The target was GTP cyclohydrolase from Falsibacillus, possibly a single domain of it.

Target sequence: MLIVDLDFKHPNQEMEQIHEQHLKFLKKYYENKTFMTSGPKLSANGGIIVAGNISRARLEEILKEDPYYQNGFMEFRIIEFSSTLVSSDIGVFFQEEIV

Starting nanobody, numbered sequentially along the chain: QVQLVESGGGLVQAGGSLRLSCAASGALSKFDIMTWFRQAPGKEREFVAAVTRLLDSTTYLPSVKGRFTISRDNAKNTVYLQMSSLKPEDTAVYYCGGIKFPWSNPLKDVDYWGQGTQVTVSS

Modelled complex:
């Protein structure tokens, strides 16, 4: 199970200019189910992405495709954890990418 | 330069239904998140529902989940709140909100507000 901790620059016109490219990046990895959920932090600046079925190394490569990262508007760190306890209703398929 | 205008409020009996509309003067595509809040007399403005432009994902206040449905119609530049099984505690002024940045906190960082529409649910 992988958690992505995101840090953004404050919204500005430069980020707005590439915003549609950022959304296309997100859509790609939601559609292939690499990203499971994401959103803003409620008590701090930044955001979280929850990712599964992927190795840490592959996720790092994917996050570097983000136009916000490539233009210096976003930084990230990856937190790896083991899903040893899982609710029966979330029987989510936590599979690492097969290389 | 974007204005949000709510409509569809009114008086309804408990158990009834209403559909609120929020018309945008500009394209809804400028907003990554559209939201509804409500404010009862003497209370803080409270999050009700949100819908994202990306994937049309929805989020609801737990007390309205299963009773309220948020949706967006980009062709009409309109966001809806379909309310059913209304209760007296749903009585409030309902506000439409727009958020331009997808990583903004939808509970606190609304960029544009509408004027509000009154919903009154009688017992």
């Amino acid at each position: 199970m992988l958690i992505v901790d995101l840090d953004f620059k404050h919204p500005n016109q430069e980020m707005e200019q590439i915003h549609e490219q950022h959304l296309k990046f997100l859509k790609k990895y939601y559609e292939n189910k690499t990203f499971m959920t994401s959103g803003p932090k409620l008590s701090a600046n930044g955001g979280i992405i929850v990712a599964g079925n992927i190795s840490r190394a592959r996720l790092e490569e994917i996050l570097k495709e983000d136009p916000y990262y490539q233009n210096g508007f976003m930084e990230f760190r990856i937190i790896e954890f083991s899903s040893t306890l899982v609710s029966s209703d979330i029987g989510v398929f936590f599979q690492e990418e097969i290389v | 330069q974007v204005q949000l205008v709510e409509s569809g409020g009114g008086l309804v009996q408990a158990g009834g239904s209403l559909r609120l509309s929020c018309a945008a003067s500009g394209a809804l595509s400028k907003f990554d998140i559209m939201t509804w809040f409500r404010q009862a007399p003497g209370k803080e403005r409270e999050f009700v529902a949100a819908v994202t432009r990306l994937l049309d994902s929805t989020t609801y206040l737990p007390s309205v989940k299963g009773r309220f449905t948020i949706s967006r119609d980009n062709a009409k530049n309109t966001v809806y709140l379909q309310m059913s099984s209304l209760k007296p505690e749903d009585t409030a002024v309902y506000y439409c909100g727009g958020i331009k940045f997808p990583w903004s906190n939808p509970l606190k960082d609304v960029d544009y507000w509408g004027q509000g529409t009154q919903v009154t649910v009688s017992s």

All structures and binding outcomes here were predicted by a model, and none was measured in an assay.

Binding with Asn105 to Tyr, in the binder's CDR3, was predicted to worsen. Asn105 had rested against Leu42 in a target loop and hydrogen-bonded to its backbone. The tyrosine lay against the target's Asn45 instead, and the pose shifted. Among other rearrangements, the binder's Phe101 left target Phe8, and its Trp103 traded target Leu26 for Pro40. The ring was probably too large to take the amide's place, and the starting design remained the baseline.

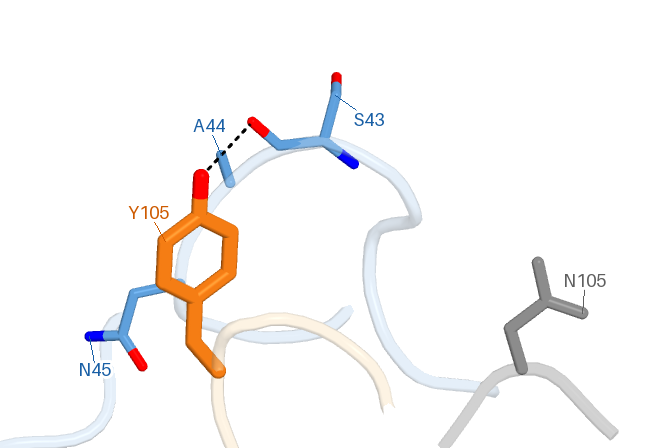
Asn105 to Tyr near target Ser43, Ala44 and Asn45, with the old binder laid onto the new pose, the old side chain gray, the new one orange and target residues blue. Here and below, any dashes link polar atoms that lie close in one sampled model; the text counts only contacts that most of the models share.

The mutant combining Lys100 to Pro and Asn105 to Arg, both in CDR3, was predicted to be a far looser binder than the baseline. Lys100 had formed a salt bridge with target Glu16, and Asn105 had held the target's Leu42 loop. The model could not place this mutant reliably, so there were no new contacts to read. Proline restricts the backbone and arginine is much longer than asparagine, but neither edit could be singled out.

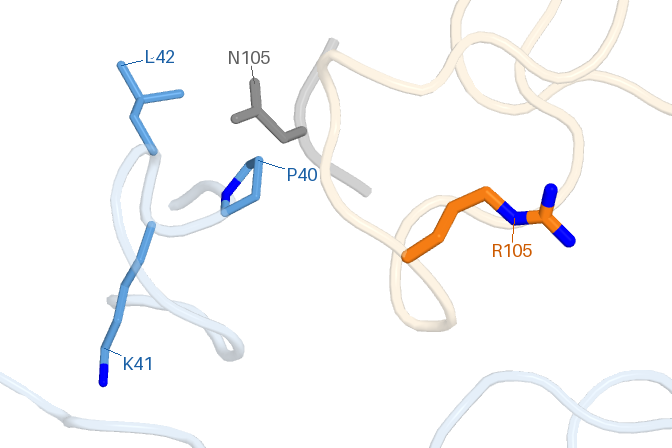
Asn105 to Arg near target Pro40, Lys41 and Leu42, with the mutant laid onto the earlier design's pose.

The binder was modified by Trp103 to Leu, and its predicted affinity fell. This CDR3 tryptophan had sat between the target's strands (Leu6, Phe8, Ser38, Gly39, Gly47 and Ile49) and a helix, where it touched Leu26 and hydrogen-bonded to His22. Leucine kept only Phe8 and otherwise lay against target Pro11 and Met15. It apparently could not fill the pocket, and it had no ring NH to offer the histidine.

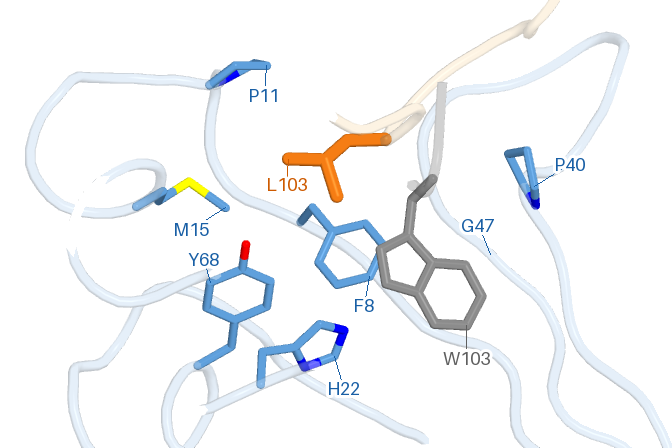
Trp103 to Leu with target Phe8, Pro11, Met15, His22, Pro40, Gly47 and Tyr68.

Binding with Asn105 to Val was predicted to weaken. Valine still touched target Leu42 and added Pro40, but the hydrogen bond to the Leu42 backbone was gone. Since a small side chain had now failed to match asparagine just as a large one had, the polar bond seemed to matter more than extra nonpolar contact.

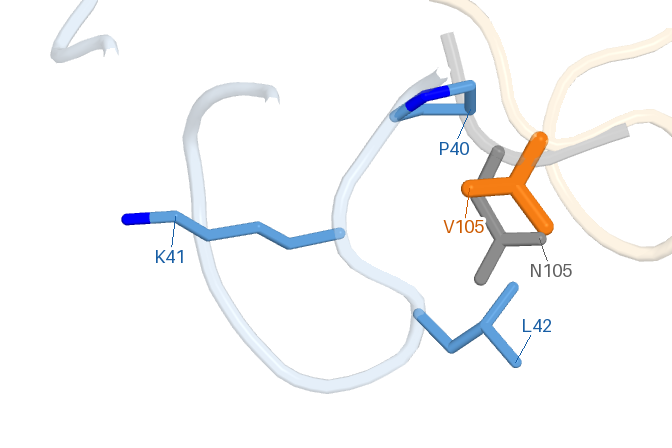
Asn105 to Val beside target Pro40, Lys41 and Leu42.

Leu54 to Ser, in CDR2, gave a binder predicted to be looser than the baseline. The leucine had lain against Leu26 and Lys27 on the target helix, whereas serine only grazed target Leu23. A short polar side chain probably left this largely nonpolar patch uncovered.

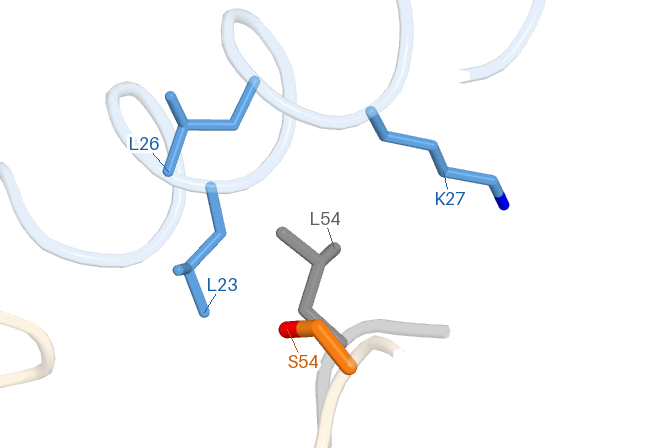
Leu54 to Ser facing target Leu23, Leu26 and Lys27.

The binder was modified by Asp32 to Ser in CDR1 together with Leu54 to Met, and its predicted affinity held about steady. Asp32 had leaned on target His19 and hydrogen-bonded to it, while serine merely brushed target Leu23. Methionine kept target Leu26 and Lys27 and extended to Leu23 and Tyr30, and the binder's Phe101 picked up His19. Wider packing may have offset the lost bond, though the two edits were not separated. Neither was kept.

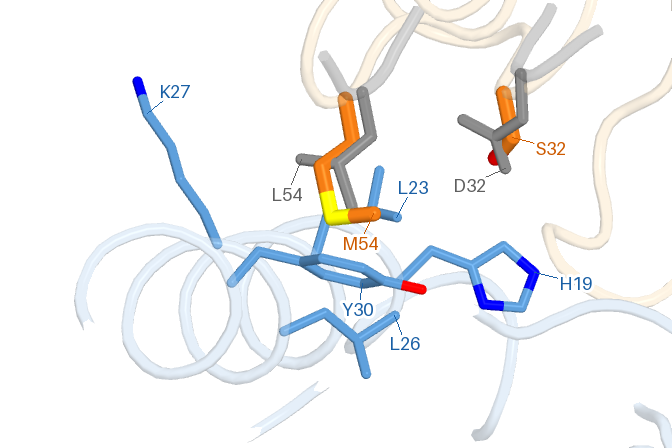
Leu54 to Met and Asp32 to Ser with target His19, Leu23, Leu26, Lys27 and Tyr30.

Binding with Asp32 to Glu and Asn105 to Val was predicted to worsen sharply. Glutamate kept the charge but lay against target Leu23 instead of bonding to His19, and valine touched target Leu42 without the backbone bond. The pose shifted, and the binder lost its contacts from Leu54 to target Leu26, Lys100 to Glu16 and Phe101 to Phe8, while gaining a few others. The valine edit alone had cost less, which suggested that the longer acid added to the damage.

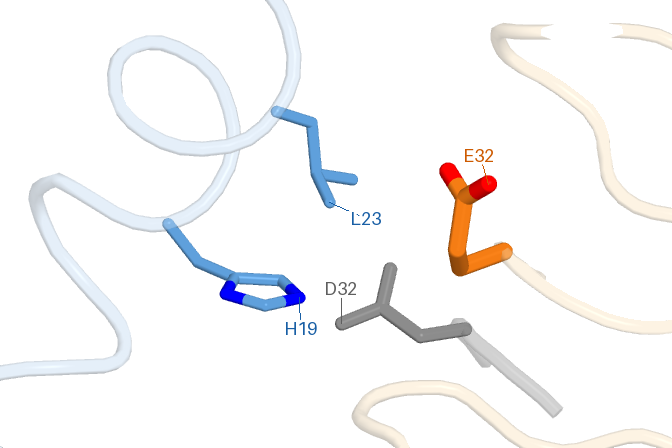
Asp32 to Glu beside target His19 and Leu23.

The mutant carrying Arg53 to Pro, in CDR2, was predicted to bind far more loosely than the baseline. Arg53 had made a salt bridge with Glu20 on the target helix, and with proline the model found no trustworthy pose. The edit removed a charge and also constrained the backbone next to the binder's Leu54 and Leu55, the latter resting on target Tyr30. This mutant alone could not distinguish the two effects.

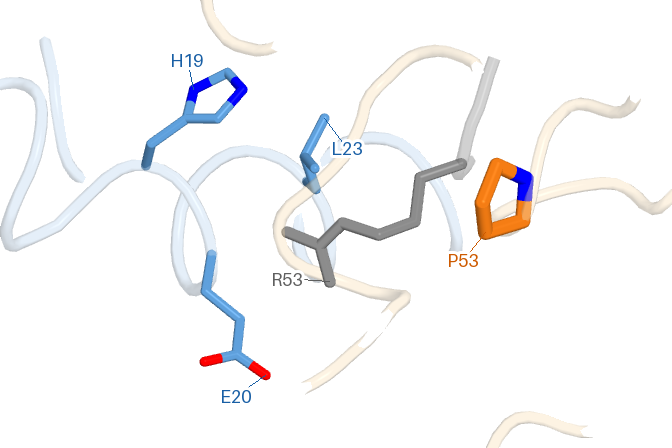
Arg53 to Pro near target His19, Glu20 and Leu23.

The binder was modified by Leu54 to Asp, and its predicted affinity dropped. Like serine, aspartate gave up target Leu26 and Lys27 and scarcely reached Leu23. It formed no salt bridge with the nearby Lys27, suggesting that the lysine served here as a hydrocarbon surface more than as a charge.

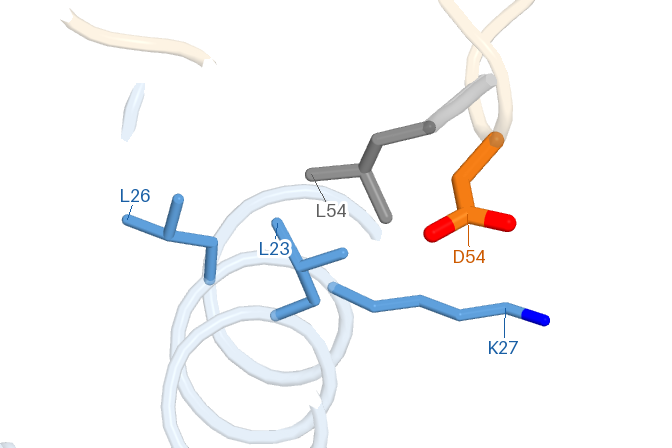
Leu54 to Asp facing target Leu23, Leu26 and Lys27.

Binding with Lys100 to Glu was predicted to hold. The salt bridge with target Glu16 gave way to two negative charges close together, yet there was no clear penalty. The pair may have been exposed enough for water to screen it. The baseline kept its lysine.

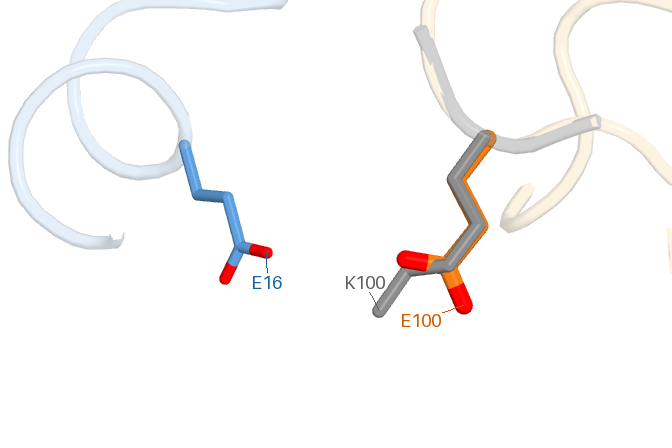
Lys100 to Glu near target Glu16.

Phe101 to Trp, in CDR3, gave a binder predicted to be tighter than the baseline. Phenylalanine had packed against the target's Phe8, Pro11, Met15 and Tyr68. Tryptophan kept the first three and made a hydrogen bond to Tyr68. The indole probably suited the site because it retained an aromatic face while adding a donor for the tyrosine hydroxyl. This mutant became the baseline.

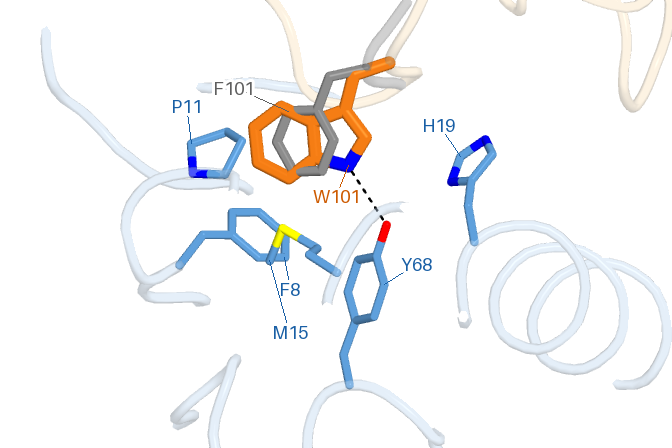
Phe101 to Trp among target Phe8, Pro11, Met15, His19 and Tyr68.

The binder was modified by Leu107 to Ala, and its predicted affinity stayed about level. Neither side chain made a consistent contact with the target from this CDR3 position, although the binder's Pro102 gained one with target Leu23. The leucine seemed to contribute little to the interface, and the edit was not carried forward.

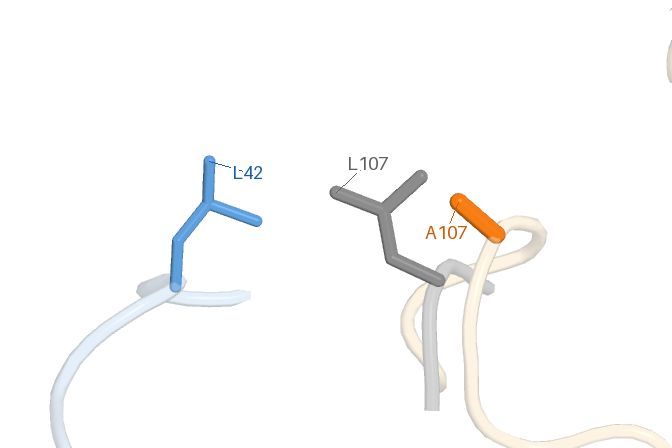
Leu107 to Ala near target Leu42.

Binding with Thr52 to Asp in CDR2 and Lys108 to Thr in CDR3 was predicted to improve. Neither position touched the target consistently before or after, and the binder's Pro102 lost its contact with target His19. The contacts did not explain the gain, and it could not be assigned to either edit. Both entered the baseline.

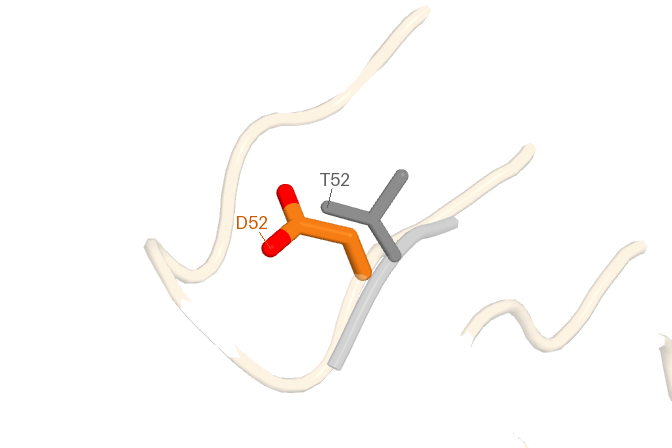
Thr52 to Asp, with no target residue close enough to be drawn.

The mutant with Pro102 to Ile, between the two CDR3 tryptophans, was predicted to bind more tightly than the baseline. Proline had by then rested on target Leu23, and isoleucine did the same. The branched side chain may have fitted the leucine more closely, or losing proline may have relaxed the loop, but the unchanged contact did not settle this. The edit was carried forward.

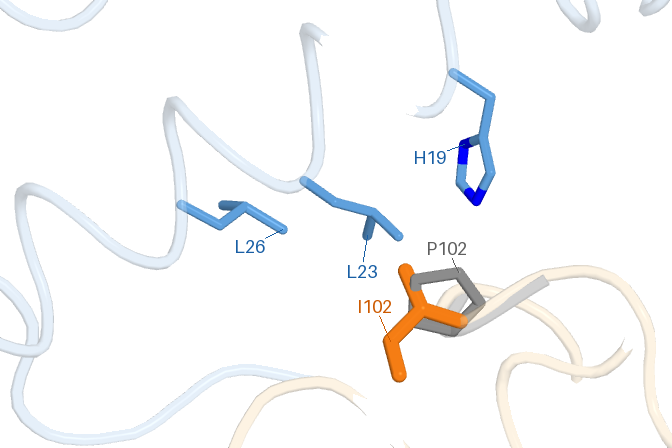
Pro102 to Ile beside target His19, Leu23 and Leu26.

The binder was modified by Asp32 to Leu, and its predicted affinity fell. Leucine lay against target Leu23 and abandoned the hydrogen bond to His19. The binder's Lys100 and Trp101 both reached that histidine, and Lys100 regained a salt bridge with target Glu16 that had lapsed in the baseline. However, binder Leu54 left target Leu26, and Asn105 lost its bond to the Leu42 backbone. Aspartate may have helped to seat the binder, since all three replacements tried had drifted from His19 toward Leu23.

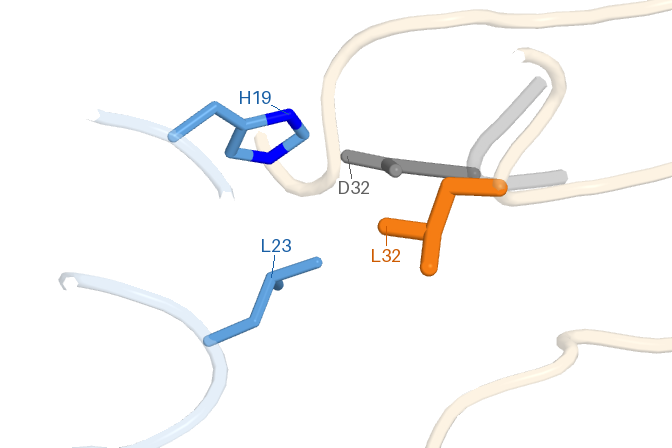
Asp32 to Leu beside target His19 and Leu23.

Binding with Arg53 to Asn was predicted to stay about the same. Asparagine made no lasting target contact, so the salt bridge with Glu20 disappeared, as did the binder's Leu54 contact with target Leu26 and its Asn105 bond to Leu42. The earlier large loss with proline therefore probably reflected the backbone more than the charge. The result also showed that losing the Asn105 bond did not always carry a predicted cost. Arg53 was retained.

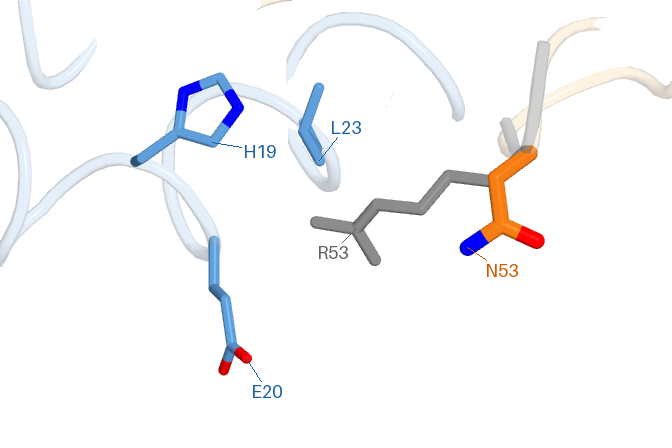
Arg53 to Asn near target His19, Glu20 and Leu23.

Trp103 to Ile gave a binder predicted to be far looser than the baseline. Of the tryptophan's target contacts only Phe8 survived, and the hydrogen bond to His22 was lost. The binder's Trp101 also left target Phe8 and Tyr68 and moved toward Glu16 and His19. As with leucine, an aliphatic side chain seemed too small for the pocket, and again the aromatic residue at 101 was displaced.

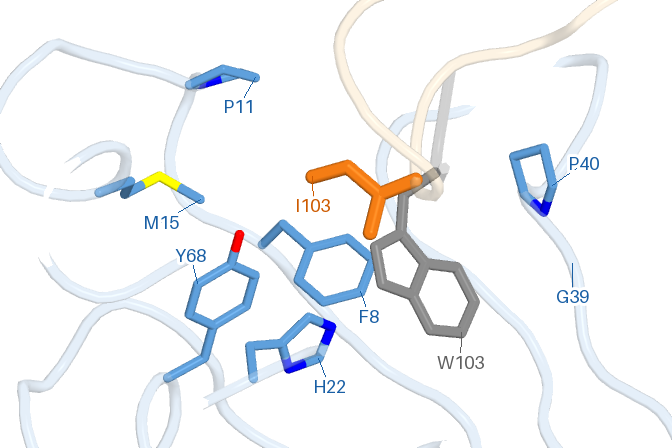
Trp103 to Ile with target Phe8, Pro11, Met15, His22, Gly39, Pro40 and Tyr68.

The best design overall carried Thr52 to Asp, Phe101 to Trp, Pro102 to Ile and Lys108 to Thr. It was predicted to bind far better than the start, with a confidently modelled interface.

Final sequence: QVQLVESGGGLVQAGGSLRLSCAASGALSKFDIMTWFRQAPGKEREFVAAVDRLLDSTTYLPSVKGRFTISRDNAKNTVYLQMSSLKPEDTAVYYCGGIKWIWSNPLTDVDYWGQGTQVTVSS

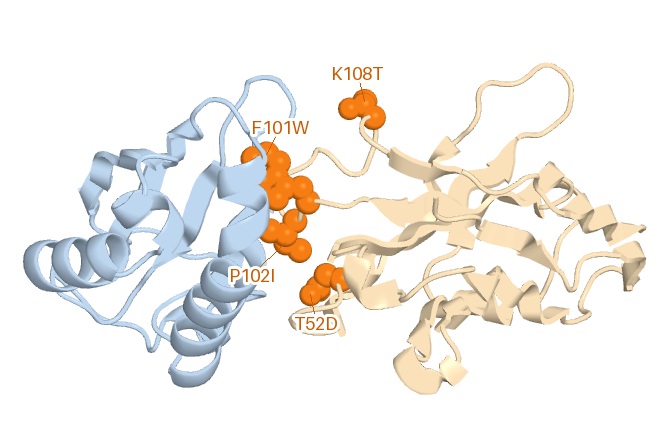
The whole final complex, with the target pale blue, the binder pale orange and the side chains that differ from the start as orange spheres.

For this target, the predictions favored an interface built around two CDR3 tryptophans. Binder Trp103 filled the pocket between the target's strands and helix and bonded to His22, while Trp101 covered target Phe8 and Met15 and bonded to Tyr68. Along the helix they favored nonpolar side chains: isoleucine at binder position 102 against target Leu23, and leucine, or possibly methionine, at 54 against Leu23, Leu26 and Lys27. Binder Leu55 covered target Tyr30 but was never varied. Short polar residues were preferred at two sites, Asp32 for target His19 and Asn105 for the Leu42 backbone. The salt bridges from binder positions 53 and 100 appeared dispensable, and Asp52 with Thr108 helped as a pair without a visible reason.

The predictions argued against smaller aliphatic residues at binder position 103, short polar ones at 54, proline at 53, tyrosine or valine at 105, and leucine or probably glutamate at 32.